# Mutating a minibinder against a DUF6869 protein

The target is a DUF6869 domain-containing protein from Stenotrophomonas.

Target sequence: MIDTECMENIAEAWVNFNRLAIDANERDLLTGVLDEVDGIIQRDPGEGWEFIEAVRRMDVDAHLLSNLAAGPLEDYLVVHGEVEIERVECLAKHDPSLRDLLAQTWKNSMSDEVWRRVQRAATSG

Starting binder, our first reference: GIRQVVENYIKDVIKLTNRLLDTVDEIEKDGGPTKETAVKLDYIARDFPFAYRHFKIDLDEAIKEAQ

Folding the sequences together gives this model.
């Protein structure tokens, strides 16, 4: 199990990677961070959500939040949406910034049911 | 302003297309993809929708400020 401090270090590494210029040479050297995050999301819905929340707790701008929505959050919903959508709906009801984040996701390979519920959650407050 | 947002997006797209082509050149030199070049190609390709979404955010803001 990944503890809170380790998760925050992983989230910081992901944020630092995403702040690099898209043509920076060091992005190629740091793709291991992306593999680690992909693994966290795929393996466990609890830890996947903790990663997303760890990034959200950091001082990140709109571009970084857009990357979070388009990457890890969409991946999370694709993999775990069938079993986690009720939790996501409950959290979104009381969290305007989470609703804004959900509104930035695309359907990708989500089921029609999960996608419909994501869109509803994005407007639920 | 609006011109700067559009120019920034065009620059990002040019950079991404160059990095894709450079990665394809690397794959051809290797005689096929490795795990490393396949992952690199995939992550460069993921950057295209990120660049587009950043552009839309910045463009919407620039349009509002011009009104």
């Amino acid at each position: 199990m990944i503890d809170t401090e380790c998760m925050e270090n992983i989230a910081e590494a992901w944020v630092n990677f995403n702040r690099l210029a898209i043509d920076a040479n060091e992005r190629d050297l740091l793709t291991g961070v992306l593999d680690e995050v992909d693994g966290i999301i795929q393996r466990d819905p609890g830890e996947g959500w903790e990663f997303i929340e760890a990034v959200r707790r950091m001082d990140v701008d709109a571009h970084l939040l857009s990357n979070l929505a388009a990457g890890p959050l969409e991946d999370y919903l694709v993999v775990h949406g069938e079993v986690e959508i009720e939790r996501v709906e409950c959290l979104a009801k009381h969290d305007p910034s989470l609703r804004d984040l959900l509104a930035q996701t695309w359907k990708n390979s989500m089921s029609d049911e999960v996608w419909r519920r994501v869109q509803r959650a994005a407007t639920s407050g | 302003g609006i011109r700067q947002v559009v120019e920034n997006y065009i620059k990002d797209v040019i950079k991404l297309t160059n990095r894709l082509l450079d990665t394809v050149d690397e794959i051809e030199k290797d005689g096929g993809p490795t795990k490393e070049t396949a992952v690199k190609l995939d992550y460069i390709a993921r950057d295209f929708p990120f660049a587009y979404r950043h552009f839309k955010i910045d463009l919407d803001e620039a349009i509002k400020e011009a009104q």

All structures and binding outcomes here come from computation, not measurement.

## Y43K and I57S

Which way does binding move with Y43K and I57S, both in the binder's second helix? Predicted binding deteriorates sharply. In the reference, Y43 rests against target T31 and L34, and I57 against target A62. The mutant cannot be placed reliably, so lost hydrophobic packing is only a likely cause, and neither mutation can be blamed alone.

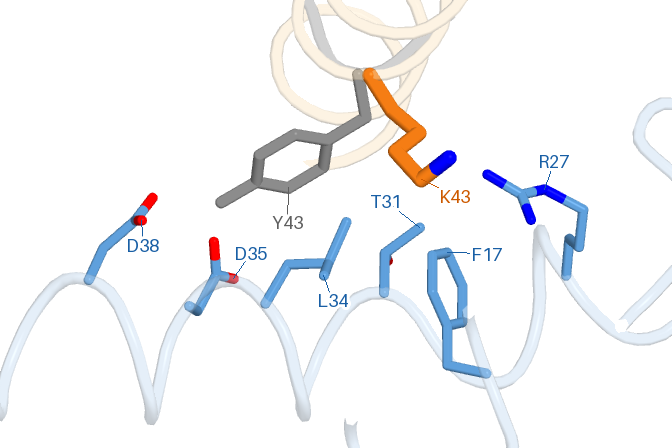
Y43K overlaid on the earlier pose near target T31 and L34, with the old side chain gray, the new one orange and target residues blue. These views use one predicted model apiece and draw its polar contacts as dashes; some don't hold up in repeat predictions, and the text doesn't count them.

## D12L

Does D12L, in the first helix, weaken the interaction? Yes, it is predicted to. Binder D12 lies against I22 in a target loop. Leucine might seem a natural partner for isoleucine, but no dependable bound structure emerges to explain the loss.

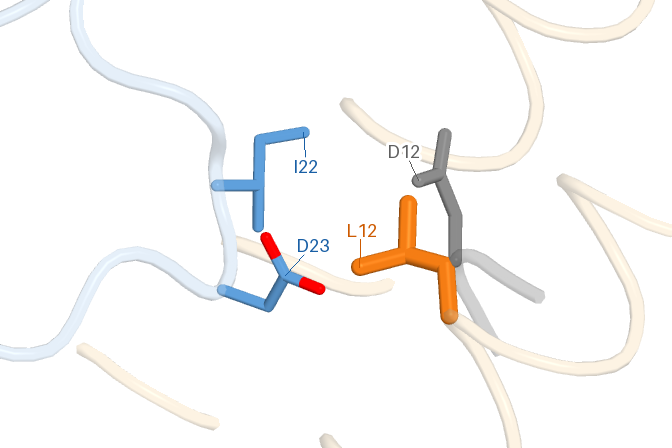
D12L beside target I22 and D23.

## V39N and H54Q

Would you agree that V39N with H54Q makes a better binder? The prediction disagrees: it binds far worse. Binder V39 only grazes target T31 and D35, whereas H54 sits against target H63 and hydrogen-bonds to its backbone and to target N67. Position 54 has more to lose, but the mutations come together and the new pose is uncertain.

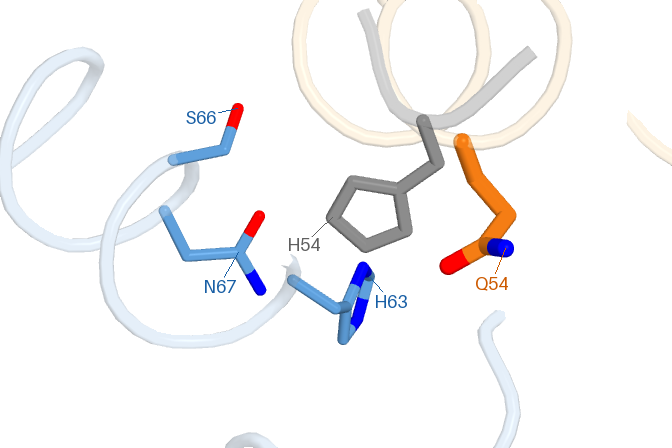
H54Q near target H63, S66 and N67.

## R53N

After R53N, does binding go down? No, predicted binding goes up, and this design becomes the reference. The arginine, in the second helix, touches target A70 and W106, forms a salt bridge with E74 and hydrogen-bonds to the Q104 backbone. Asparagine keeps that backbone bond and makes another to W106. Binder R46 also gains hydrogen bonds to the backbone of target A70 and G71, while binder R19 leaves target D23. The shorter polar side chain apparently fits well enough to outweigh a lost salt bridge.

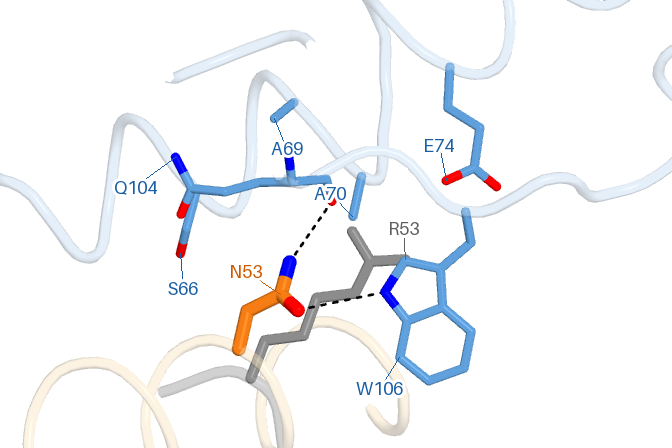
R53N among target A70, E74, Q104 and W106.

## K40H

In which direction does K40H shift binding? In neither, by prediction, so the reference stands. Binder K40 leans on target D28, which histidine hardly reaches. That contact seems to contribute little.

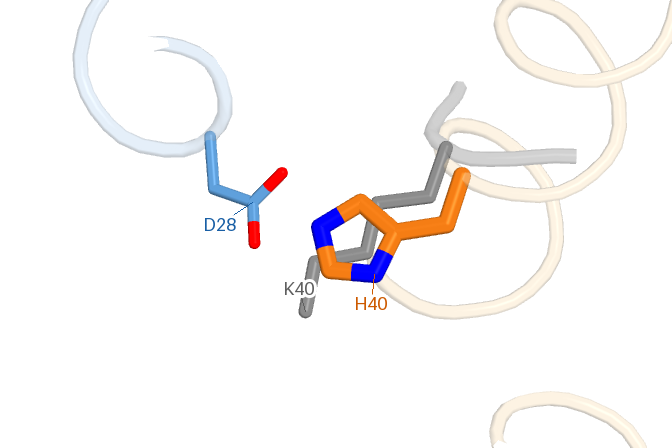
K40H next to target D28.

## R19K and H54N

Do R19K and H54N loosen the interaction? No, the modelled interaction is essentially unaffected, and neither is kept. Lysine, like arginine, bonds to the backbone of target I22 and sits near the like-charged target R27. Asparagine stays against target H63 and trades histidine's hydrogen bonds for one to target S66, which may compensate.

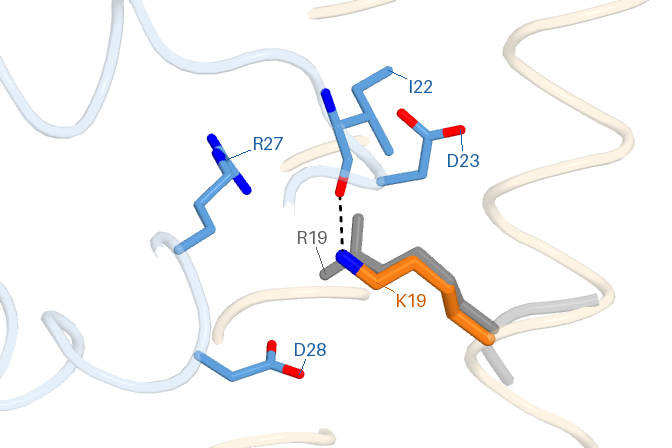
R19K near target I22, D23, R27 and D28.

## R46A

Suppose someone says R46A beats the reference: do you agree? You should not, as it is predicted to bind worse. Here binder R46 hydrogen-bonds to the backbone of target A70 and G71 and pairs with target D75. Alanine, short and uncharged, holds no lasting contact, which plausibly explains the loss.

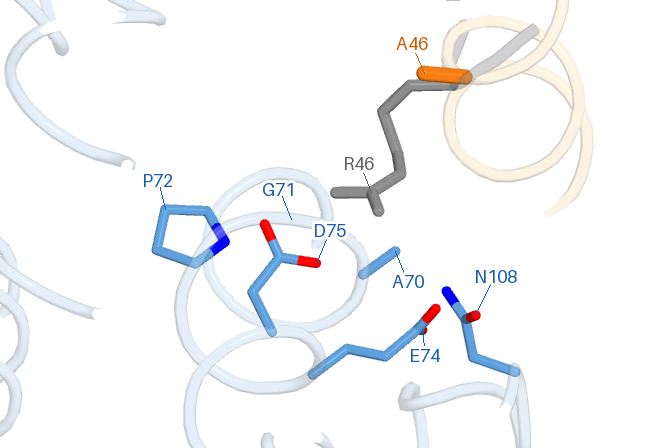
R46A facing target A70, G71 and D75.

## D58T

Does binding fall with D58T? Yes, computed binding falls steeply. Binder D58, late in the second helix, hydrogen-bonds to target H63. Branched, neutral threonine may be a poor substitute for that carboxylate, though the mutant's placement is too uncertain to tell.

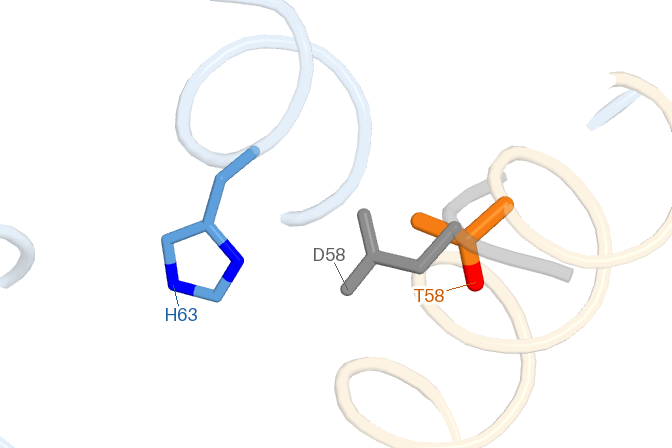
D58T beside target H63.

## P49K

Where does P49K take binding? Upward: predicted binding improves, and the mutation joins R53N in the reference. Proline touches only target W106. Lysine preserves that contact, bonds to the backbone of target A70 and forms a salt bridge with target E74, the former partner of binder R53. Removing proline may also steady the second helix. The gain comes even though binder R46 loses its bonds to target A70 and G71.

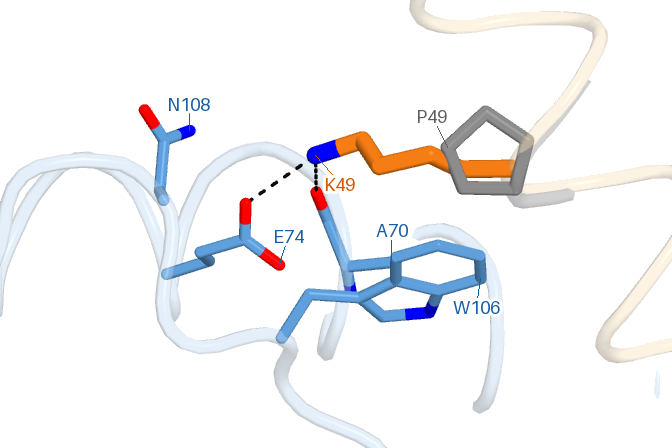
P49K among target A70, E74 and W106.

## D12N

Is the interaction weaker with D12N? No, it is predicted to be much the same, and D12 stays. Both side chains lie against target I22, so the charge appears dispensable. Elsewhere, binder Y43 gains a bond to the backbone of target D35, while binder I57 loses touch with target A62.

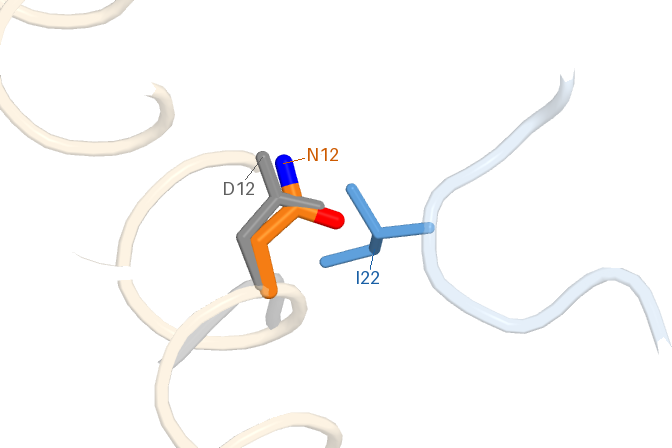
D12N next to target I22.

## F50Y

Is it fair to call F50Y an improvement? No, modelled binding is about equal, and the reference is unchanged. Either ring covers target N67, A70 and G71. Tyrosine adds a hydrogen bond to the N67 backbone, perhaps only repaying the cost of taking its hydroxyl out of water.

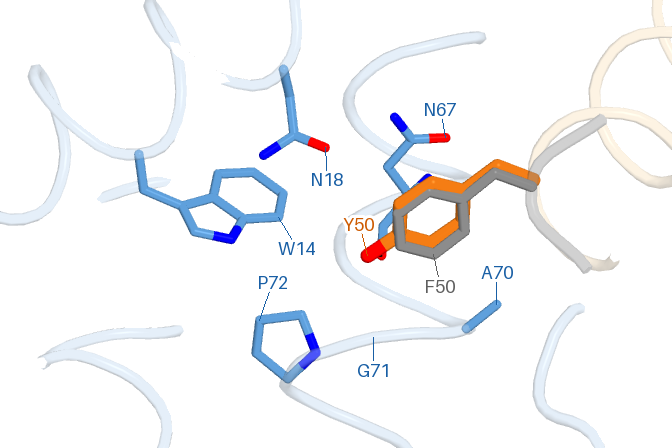
F50Y over target N67, A70 and G71.

## Y43I and I57V

Does binding drop after Y43I and I57V? Yes, the prediction has it dropping. Isoleucine retains tyrosine's packing against target T31 and L34 but loses the hydrogen bond to target D35. Binder I57 nestles against target A62 and H63, whereas the smaller valine merely brushes target A62, S66 and Q104. Binder R19 gains contact with target I22, yet either loss, or both, could outweigh it.

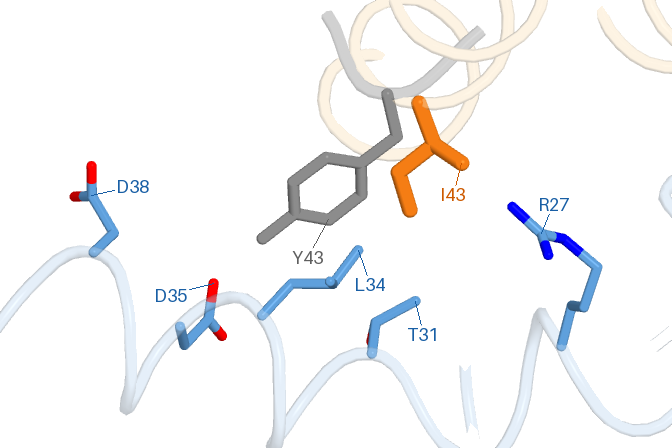
Y43I near target T31, L34 and D35.

## K15I and D42K

How does binding respond to K15I with D42K? It is predicted to improve, and both enter the reference. Isoleucine gives up lysine's salt bridge to target D23 but still lies against target I22 and D23. Binder D42 has no persistent partner, whereas K42 forms a salt bridge with target D38. Binder Y43 meanwhile slips off target T31. A more hydrophobic loop contact and a complementary charge could each help, but this design cannot separate them.

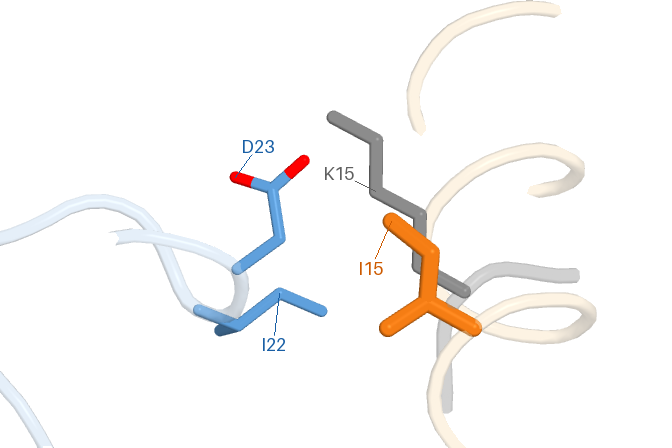
K15I beside target I22 and D23.

## F50Y with I15 and K42 in place

Does F50Y weaken binding in this new setting? No, computed binding is essentially unchanged, so F50 remains. Tyrosine again keeps the ring's contacts and adds a bond to the backbone of target N67, suggesting that the ring matters more than the hydroxyl.

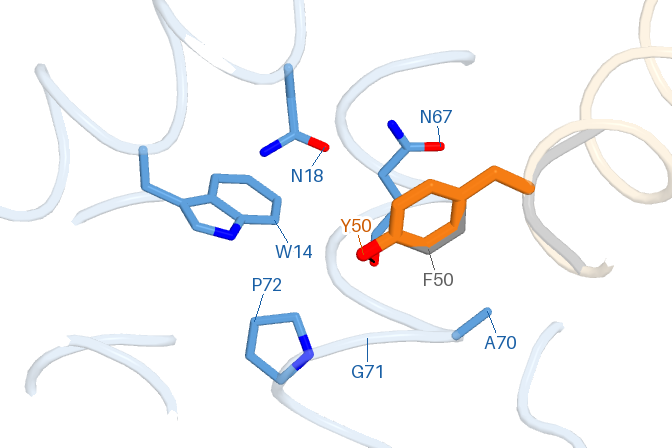
F50Y with target N67, A70 and G71.

## D12N with I15 and K42 in place

Would you accept that D12N now makes a better binder? The prediction puts it about level, and it is not carried forward. Asparagine is close to aspartate in size and shape, and both touch target I22.

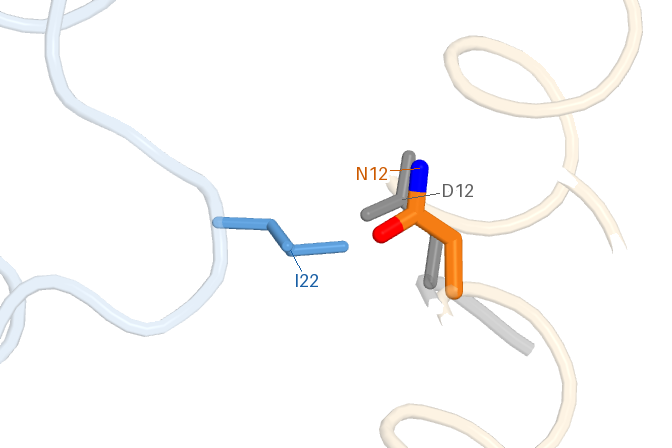
D12N alongside target I22.

## R46P

Does R46P bring binding down? Yes, predicted binding declines. By now binder R46 only skims target L34, and proline finds no stable partner. Binder R19 even gains a salt bridge to target D28, and binder V39 a contact with target T31, so contacts explain little. Proline may disturb the helix, or the positive charge may matter near this acidic surface.

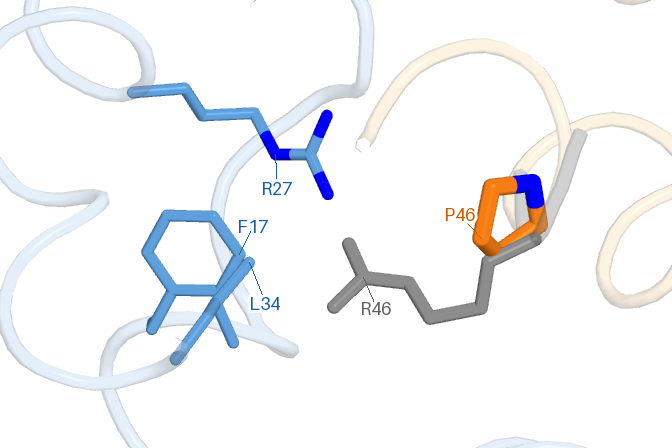
R46P near target F17, R27 and L34.

## What this target wants

The best design carries K15I, D42K, P49K and R53N. It is predicted to bind far better than the start, with a confidently modelled interface.

Final sequence: GIRQVVENYIKDVIILTNRLLDTVDEIEKDGGPTKETAVKLKYIARDFKFAYNHFKIDLDEAIKEAQ

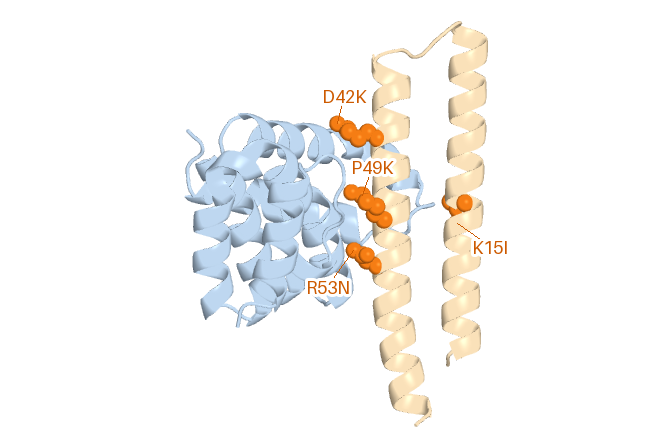
The final complex, with the target pale blue, the binder pale orange and the side chains changed by K15I, D42K, P49K and R53N as orange spheres.

The predictions favor an interface carried mainly by the binder's second helix. Its charges complement the target's: K42 meets target D38, D47 meets target R27, and K49 meets target E74. They favor a compact polar N53 for target Q104 and W106, with binder Y52 also against W106, and either phenylalanine or tyrosine at position 50.

They also favor keeping Y43 for packing and hydrogen bonding, I57 for hydrophobic bulk, and a hydrogen-bonding residue at 54, although the evidence for all three comes from paired mutations. On the first helix, I15, L16 and a small polar residue at 12 gather around target I22.

The single changes to avoid, by these predictions, are leucine at binder position 12, alanine or proline at 46, and especially threonine in place of D58, the partner of target H63.